# Reading a Nanobody Interface on the FAD Assembly Factor SdhE

Let's begin with Asp36 of the target, an acidic residue on a helix, with His33 and Gln39 on the same helix and Lys72 close by on another. Any binder that settles here has to deal with that negative charge. The target is SdhE from Pseudomonadota, a small protein that helps attach FAD to succinate dehydrogenase.

The binder is a nanobody, numbered sequentially along its chain. In the starting design, Lys52 and Ser56 of the second loop (CDR2) meet Asp36, while Leu54 lies against His33, Tyr40 and Lys72. The first loop (CDR1) covers target Asn79 with Arg27, Pro31 and Phe32. In the third (CDR3), Arg101 forms a salt bridge with target Asp82.

Nothing here comes from the bench: the structures are computed, and each effect is called from how a structure prediction model scores the interface. Each mutant is compared with the best design so far, the baseline.

Target sequence: MDNQLLLKKILYRSKYRGCKETDFLLGNFFTNHAQDLEQYDLELCEDFLNEDDMMIYDWIVTKDDFPKKYQKIILAIRNFHDINR

Starting nanobody: QVQLVESGGGLVQAGGSLKVSCAASGRTISPFNMAWFRQAPGKEREFVSGIKVLGSTHYADSVKGRFTISRDNTKNTVSLQMDSLKPEDTAVYYCAANNGRSGDISPAGVYDYWGQGTQVTVSS

Co-folded model of the target and the binder:
């Protein structure tokens, strides 16, 4: 898939999930960092956004633990929203 | 609270190299955008280089190809390797951090945490 098409998909999926909590947590973060996603890892971002909303919410908000492969994304989103211990 | 302390400044001959470092305490810096700014006497503080939370690096045009920013999350440090130094690089260099809410990291006003600065002097 063209990186520009994948980027557009990622931004859409981060804003329009059908869940207000995850739309809020994810939309502004991915939009704010849109120009950096290609250098980071578009496929990892897509994998993260394909996870269930309840899992994503728990990893960011309620739980201490999360899959190690998503650590940078989750810690960055937590800091973006001042969700820190 | 994040506390930032710069080190590694000094006097160096033109054409030489110097590495400045920023040690952070209070929190890990892995989820922060980090940047270096510099201020010469009588001038406004200017953006030098930044490393965003997702790893992308950015440089002012005046330092591209000569300076390299890096981050070591294990040591909780950000470093700036400065090569091919010129007298116009003489300034106090400041480390800064923000929580990733700004996509544009070049304005000084987007940074919440600042170090005290370290002097770099480049002589002819």
């Amino acid at each position: 898939m063209d990186n520009q098409l994948l980027l557009k998909k990622i931004l859409y999926r981060s804003k329009y999930r059908g869940c207000k909590e995850t739309d809020f947590l994810l939309g502004n973060f991915f939009t704010n960092h849109a120009q950096d996603l290609e250098q980071y890892d578009l496929e990892l971002c897509e994998d993260f956004l394909n996870e269930d909303d309840m899992m994503i919410y728990d990893w960011i908000v309620t739980k201490d633990d999360f899959p190690k492969k998503y650590q940078k994304i989750i810690l960055a989103i937590r800091n973006f929203h001042d969700i820190n211990r | 609270q994040v506390q930032l302390v710069e080190s590694g400044g000094g006097l160096v001959q033109a054409g030489g190299s110097l590495k400045v470092s920023c040690a952070a305490s209070g929190r890990t810096i892995s989820p922060f955008n980090m940047a270096w700014f510099r201020q010469a006497p009588g001038k406004e503080r200017e953006f030098v280089s930044g490393i965003k939370v997702l790893g992308s690096t950015h440089y002012a045009d005046s330092v591209k190809g000569r300076f390299t920013i890096s981050r070591d999350n294990t040591k909780n440090t950000v470093s700036l390797q400065m090569d091919s130094l010129k007298p116009e690089d003489t300034a106090v260099y400041y480390c800064a951090a923000n929580n990733g809410r700004s996509g544009d990291i070049s304005p000084a006003g987007v940074y919440d945490y600042w170090g005290q600065g370290t002097q770099v002097t480049v002589s002819s």

## 1. Alanine in place of Pro31, arginine in place of Lys52

In silico, the affinity of this double mutant improves over the baseline, and both substitutions are carried forward. Pro31, in CDR1, packs against target Leu75 and Asn79 and makes a backbone hydrogen bond to Asn79. Ala31 keeps that bond and the Asn79 contact but gives up Leu75. In CDR2, Arg52 preserves the salt bridge that Lys52 makes with Asp36 and also reaches target Gln35. The retained positive charge plausibly suits Asp36, but the two changes arrive together, so neither can claim the gain.

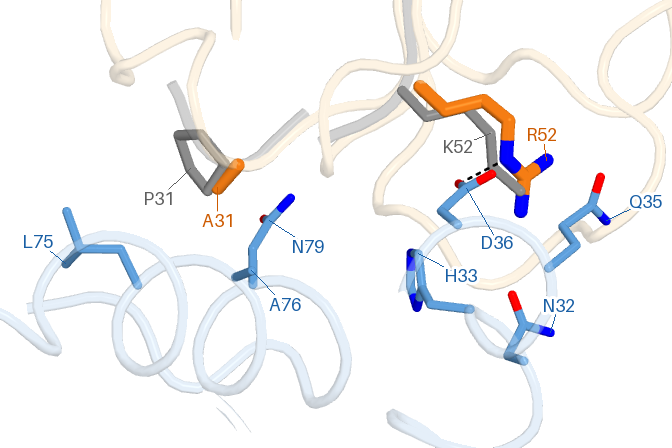
Alanine in place of Pro31 and arginine in place of Lys52, with the old side chains in gray, the new ones in orange and target residues including Asp36, Leu75 and Asn79 in blue. Each close-up shows one of several predicted models, with close polar atoms joined by dashes; some don't hold up in repeat predictions, and the text doesn't count them.

## 2. Glutamine in place of Arg27, leucine in place of Ser56

With these two substitutions on the binder, predicted binding goes down against the baseline, which stays as it was. Arg27, in CDR1, hydrogen-bonds to target Asn79 and Asn84; Gln27 only grazes them. Ser56, in CDR2, hydrogen-bonds to Asp36 and touches Gln39. Leu56 still leans on both but can't offer a side-chain hydrogen bond. Lost polar contacts at either position could account for the drop, and this mutant doesn't separate them.

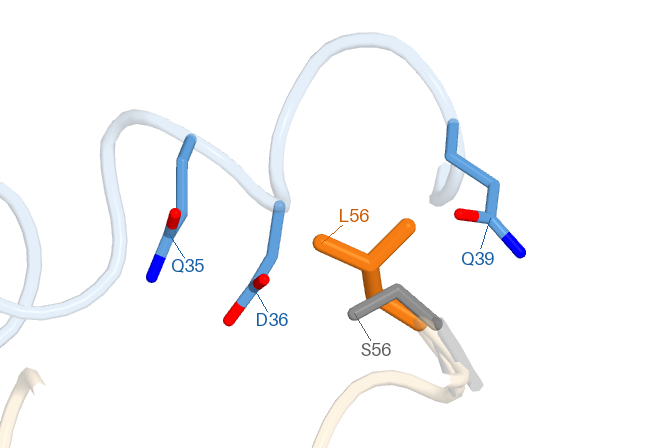
Leucine in place of Ser56, near target residues Gln35, Asp36 and Gln39.

## 3. Leucine in place of Phe32, asparagine in place of Ser56

Following this pair of substitutions, binding to the target is predicted to be greatly reduced, and the baseline stands. Phe32, in CDR1, packs on target Asn79, while Ser56 holds its hydrogen bond to Asp36. For the mutant, the model can't settle on a reliable placement of the binder, so there are no new contacts to read. Leu32 is smaller than phenylalanine and lacks its aromatic ring, which may matter, but the cause could lie at either position.

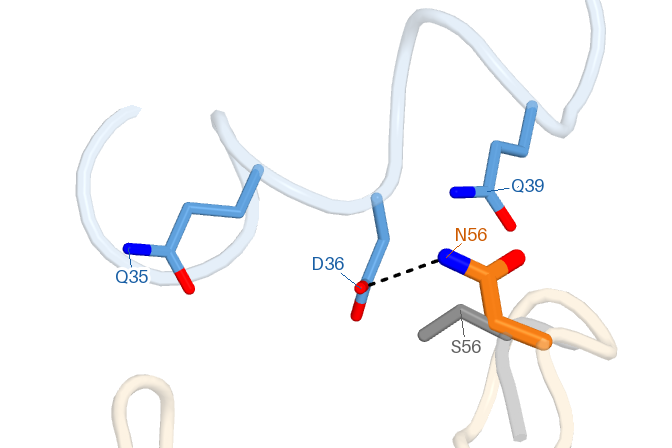
Asparagine in place of Ser56, near target residues Gln35, Asp36 and Gln39.

## 4. Phenylalanine in place of Leu54

This mutant should bind the target more tightly than the baseline, by prediction, and it becomes the new one. Leu54, in CDR2, packs against His33, Asp36, Tyr40 and Lys72. Phe54 keeps all four and adds Phe29 and Leu37 of the target. Around it, the backbones of Val53, Phe54, Gly55 and Ser56 now hydrogen-bond to Asp36, though the Arg52 salt bridge to that residue drops out. This is a single substitution, so the gain belongs to it, probably because the larger aromatic side chain covers more of the target's nonpolar surface.

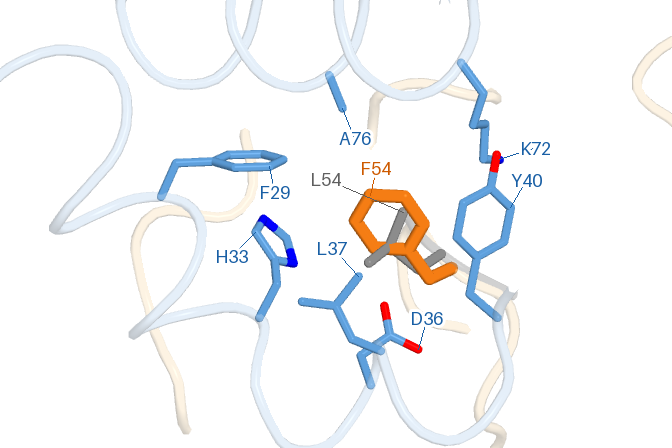
Phenylalanine in place of Leu54, among target residues Phe29, His33, Asp36, Leu37, Tyr40 and Lys72.

## 5. Leucine in place of Val53

There is reason to expect that leucine in place of Val53 makes binding to the target weaker, so the baseline is unchanged. Val53 sits in CDR2 beside Phe54. It packs on target His33, and its backbone hydrogen-bonds to Asp36 and Lys72. Leu53 keeps all of that and adds contacts with Phe29 and Ala76. Gly100 and Arg101 even gain backbone hydrogen bonds, to His33 and Asn32. On paper the interface looks richer, so the contacts do not explain the predicted loss.

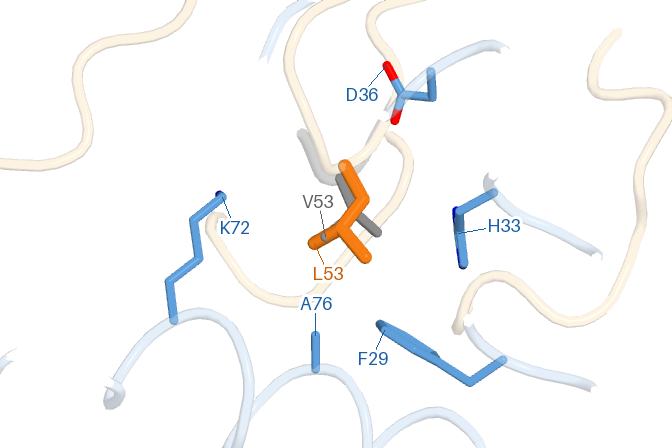
Leucine in place of Val53, near target residues Phe29, His33, Asp36, Lys72 and Ala76.

## 6. Aspartate in place of Ser30, isoleucine in place of Val53

Together, these two substitutions leave the binder a stronger one by prediction, and both join the baseline. Ser30, in CDR1, offers Lys72 only a backbone hydrogen bond. Asp30 packs on that lysine and forms a salt bridge with it. Ile53 keeps the backbone hydrogen bonds to Asp36 and Lys72 but trades its packing on His33 for packing on Ala76. Opposite charges meeting at Lys72 are a likely contributor, though the share owed to each substitution stays open.

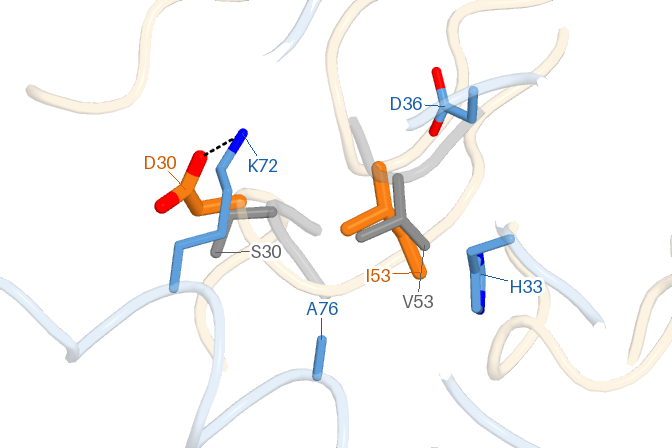
Aspartate in place of Ser30 and isoleucine in place of Val53, near target residues His33, Asp36, Lys72 and Ala76.

## 7. Asparagine in place of Ile53, serine in place of Gly103

In silico, this double mutant's affinity declines sharply relative to the baseline, which is kept. Ile53 packs on target Ala76 and makes backbone hydrogen bonds to Asp36 and Lys72. Asn53 gains a hydrogen bond to His33 but loses the Ala76 packing and the backbone bond to Asp36. In CDR3, residue 103 hardly meets target Asn32 either way. A polar side chain may fit poorly where a nonpolar one was packed, although Ser103 can't be formally excluded.

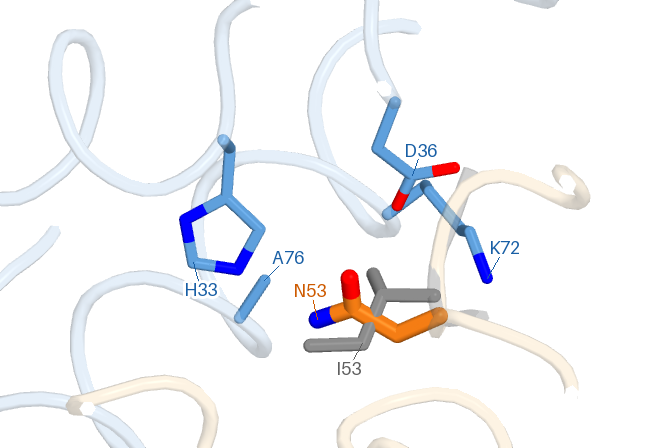
Asparagine in place of Ile53, near target residues His33, Asp36, Lys72 and Ala76.

## 8. Tyrosine in place of Phe54

With tyrosine in place of Phe54 on the binder, predicted binding falls far below the baseline, which remains. Phe54 packs against Phe29, His33, Asp36, Leu37, Tyr40 and Lys72 of the target. Tyrosine is the same ring plus a hydroxyl, yet the model finds no dependable arrangement for the complex, so the new contacts can't be compared. One inference is that the added polar group is unwelcome beside residues such as Phe29 and Leu37.

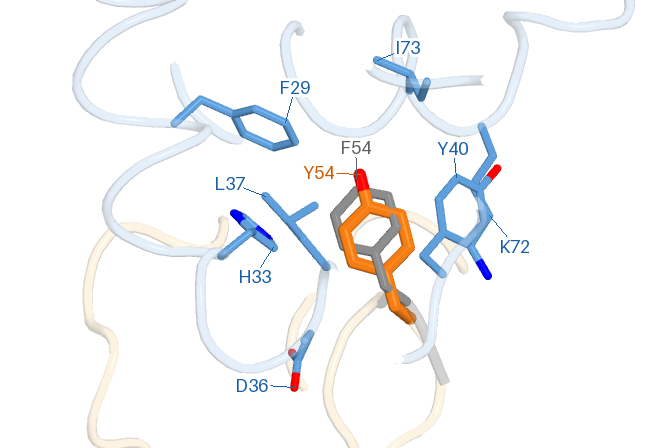
Tyrosine in place of Phe54, among target residues Phe29, His33, Asp36, Leu37, Tyr40, Lys72 and Ile73.

## 9. Glycine in place of Ser56, lysine in place of Gly103

Following these two substitutions, predicted binding to the target is essentially unaltered, and the baseline is retained. Ser56 hydrogen-bonds to Asp36 through both side chain and backbone; Gly56 has neither bond. The backbones of Ile53, Phe54 and Gly55 let go of Asp36 too. In return, Arg52 regains its salt bridge with Asp36, and Lys103 packs on target Asn32. The regained charge pairing may offset the lost hydrogen bonds.

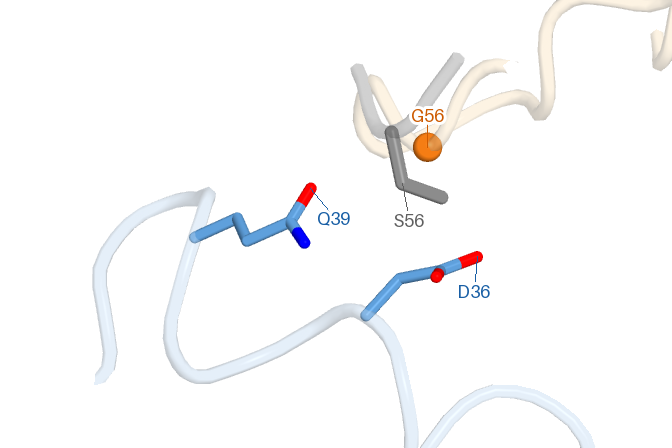
Glycine in place of Ser56, near target residues Asp36 and Gln39.

## 10. Leucine in place of Gly103

This mutant should bind the target about as well as the baseline, by prediction, and is not carried forward. Gly103 has almost no contact with target Asn32, whereas Leu103 packs on it. Once more, Arg52 picks up its salt bridge with Asp36 while the backbones of Ile53, Phe54 and Gly55 lose their hydrogen bonds to it. Packing a nonpolar side chain on a polar asparagine probably earns little.

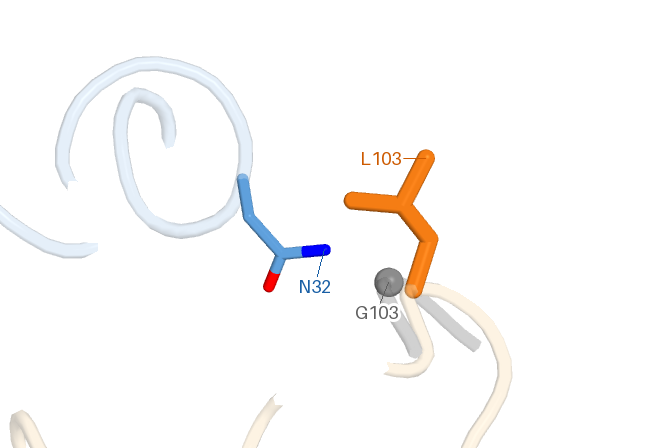
Leucine in place of Gly103, near target residue Asn32.

## 11. Phenylalanine in place of Thr28, leucine in place of Ser56

There is reason to expect that this pair makes binding to the target neither stronger nor weaker, so the baseline holds. Thr28, in CDR1, just brushes target Leu75, and Phe28 packs on it. Leu56 gives up the serine's side-chain hydrogen bond to Asp36, keeps the backbone one, and packs on Gln35 and Asp36. New nonpolar contact may be balancing the lost polar one, but a double mutant can't prove it.

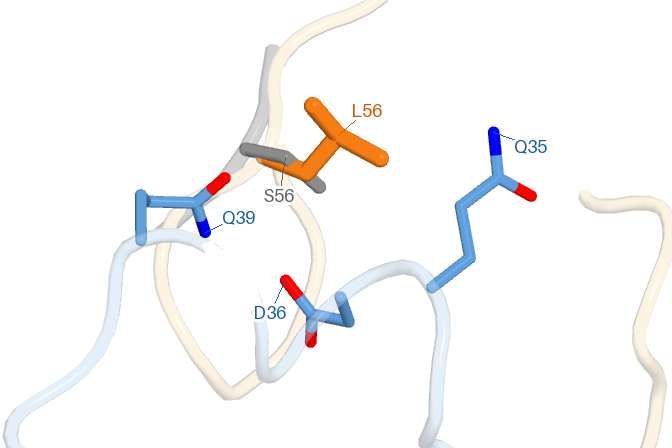
Leucine in place of Ser56, near target residues Gln35, Asp36 and Gln39.

## 12. Valine in place of Ile29

Valine in place of Ile29 leaves the binder a stronger one, by prediction, and this mutant becomes the baseline. Residue 29 lies in CDR1, and neither side chain has a steady contact with the target. The substitution acts alone, so the effect is its own, but the contacts don't explain it. An indirect effect through the loop is possible.

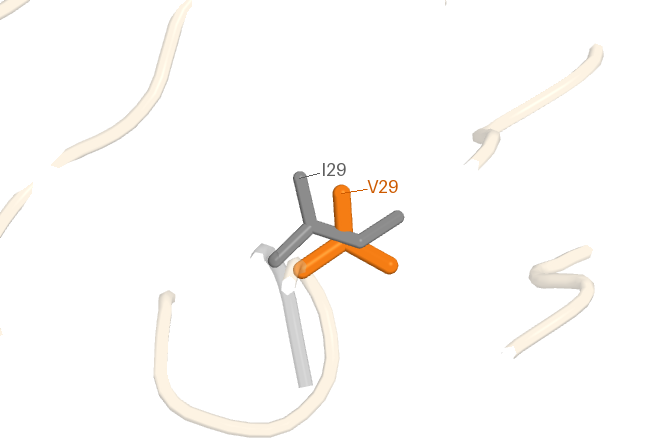
Valine in place of Ile29, with no target residue close enough to be drawn.

## 13. Aspartate in place of Arg27

In silico, the affinity of this mutant declines steeply relative to the baseline, which stays put. Arg27 hydrogen-bonds to target Asn79; Asp27 scarcely reaches it. Further off, Ala31 loses its packing on Ala76, and Ile53 its packing on Lys72. The shorter side chain, with its charge reversed, likely can't replace what arginine does here.

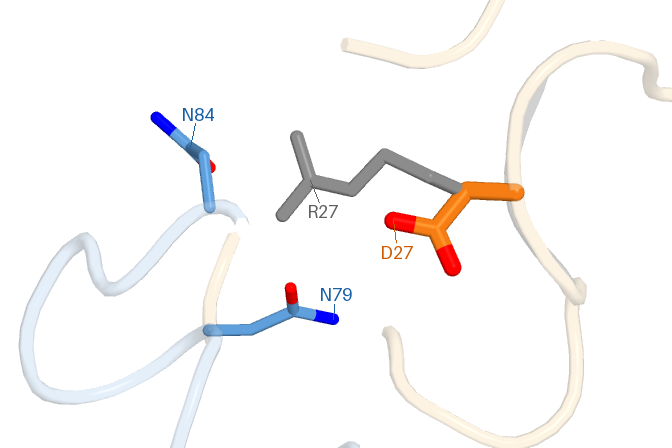
Aspartate in place of Arg27, near target residues Asn79 and Asn84.

## 14. Glutamine in place of Phe32

With glutamine in place of Phe32 on the binder, predicted binding is far down against the baseline, which is kept. Phe32 packs on target Asn79, and Gln32 barely meets it. Asn99 also stops packing on Asn79, Asp30 loses its salt bridge with Lys72, and Ile53 no longer packs on that lysine. Arg27 packing on Asn79 is the one gain. Losing the aromatic ring is the likeliest root of the predicted drop.

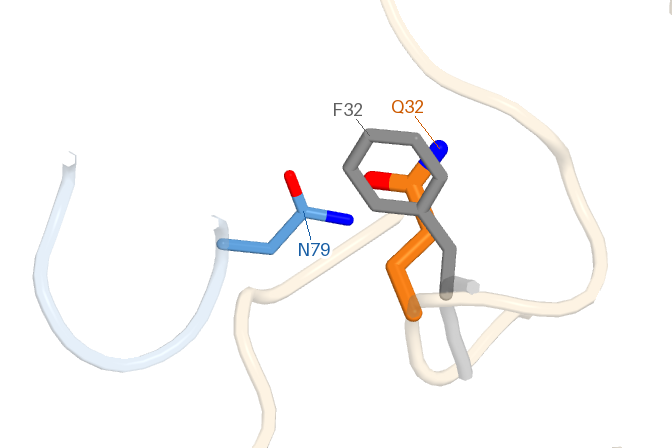
Glutamine in place of Phe32, near target residue Asn79.

## 15. Isoleucine in place of Val29, threonine in place of Asp104

Following these substitutions, binding to the target is predicted to be greatly reduced, and the baseline survives. Neither position, one in CDR1 and one in CDR3, steadily touches the target before or after. Elsewhere, Ile53 loses its packing on Lys72 and Ala76, and the Arg101 side chain loses its hydrogen bond to the backbone of Asn79. Isoleucine alone would simply restore the previous baseline, a smaller step down, so the loss of Asp104's negative charge may matter too. That remains an inference.

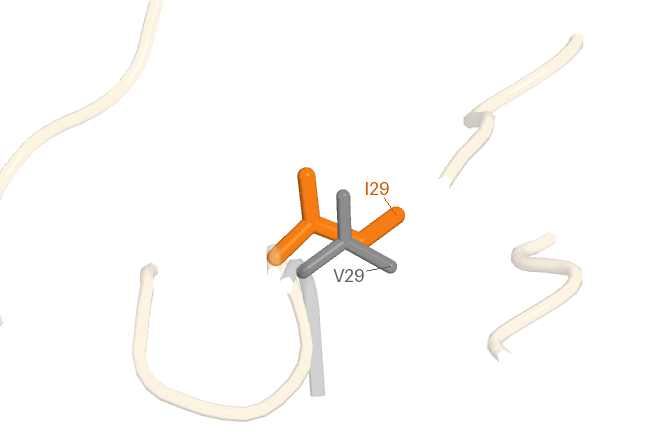
Isoleucine in place of Val29, with no target residue close enough to be drawn.

## 16. Lysine in place of Asn33

This mutant should bind the target much less tightly than the baseline, by prediction, and it is set aside. Asn33, at the end of CDR1, only skims target His33, and Lys33 has no steady contact at all. The damage shows up elsewhere: Ala31 leaves Ala76, Ile53 leaves Lys72, and the Arg101 side chain releases the backbone of Asn79. A longer, charged side chain probably disturbs its surroundings.

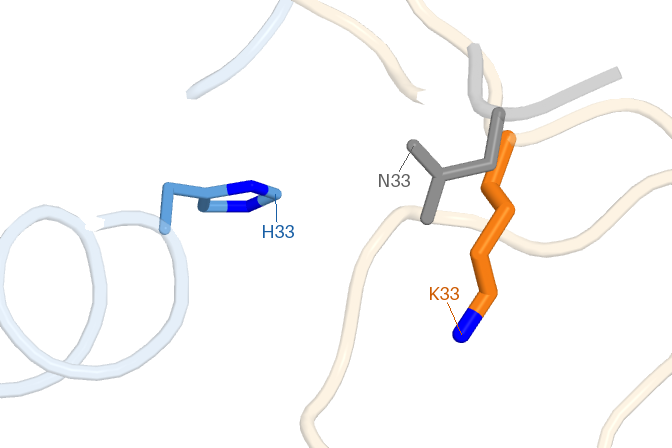
Lysine in place of Asn33, near target residue His33.

## 17. Arginine in place of Asn33

There is reason to expect that arginine in place of Asn33 makes binding to the target far weaker, so the baseline stands. Arg33, like the lysine before it, has no steady contact with the target, and the same three contacts disappear at Ala31, Ile53 and Arg101. Size and positive charge are again the plausible culprits.

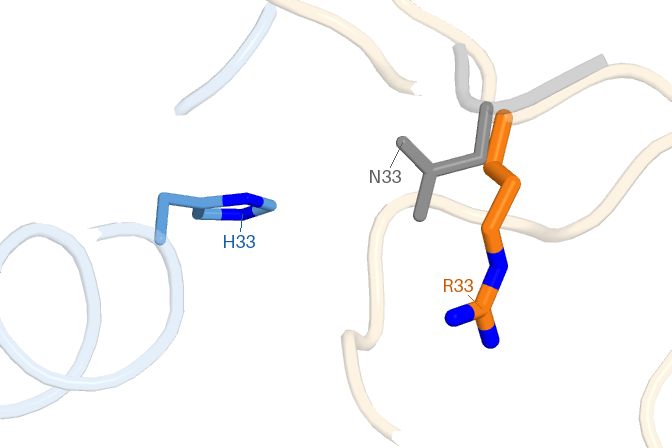
Arginine in place of Asn33, near target residue His33.

## The design that stands

The best design overall is the mutant with valine at position 29. It also carries Asp30, Ala31, Arg52, Ile53 and Phe54, and is predicted to bind far better than the start.

Final nanobody: QVQLVESGGGLVQAGGSLKVSCAASGRTVDAFNMAWFRQAPGKEREFVSGIRIFGSTHYADSVKGRFTISRDNTKNTVSLQMDSLKPEDTAVYYCAANNGRSGDISPAGVYDYWGQGTQVTVSS

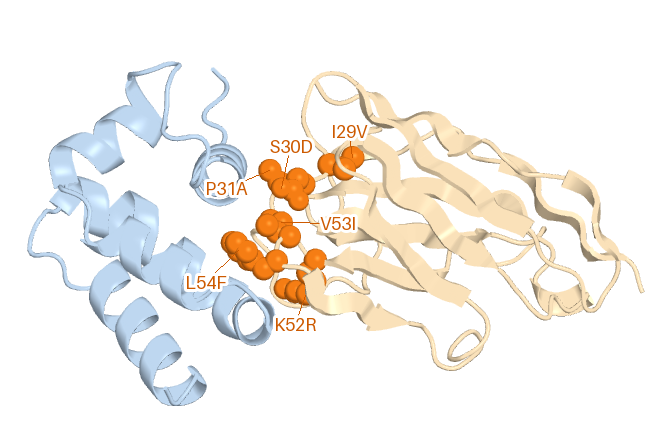
The whole final complex, with the target in pale blue, the binder in pale orange and the side chains that differ from the start as orange spheres.

## What this target wants from a binder

The predictions favor a large, purely nonpolar aromatic at position 54, set among Phe29, His33, Leu37 and Tyr40 of the target. Phenylalanine beats leucine there, and tyrosine fares far worse. Next door, position 53 seems to prefer a branched nonpolar side chain: valine outranks leucine, while isoleucine and asparagine were each tried only alongside another change.

At Asn79, the predictions favor Phe32 and Arg27. Glutamine at 32 and aspartate at 27 each cost a great deal on their own. For the charged residues of the target, a basic side chain at 52 suits Asp36, and an acidic one at 30 probably suits Lys72, though neither was tested alone.

Position 33 is best left as asparagine, since lysine and arginine both do serious predicted harm. Position 29 favors valine over isoleucine without touching the target, and Asp104 may deserve the same caution. Positions 56 and 103 look more forgiving: leucine at 103 changes little, and glycine or leucine at 56 can be tolerated in some combinations.

Arg101, Asn99 and Gly100 were never varied. In the final model Arg101 forms a salt bridge with target Asp82, and all three contact the target, so keeping them is sensible but untested.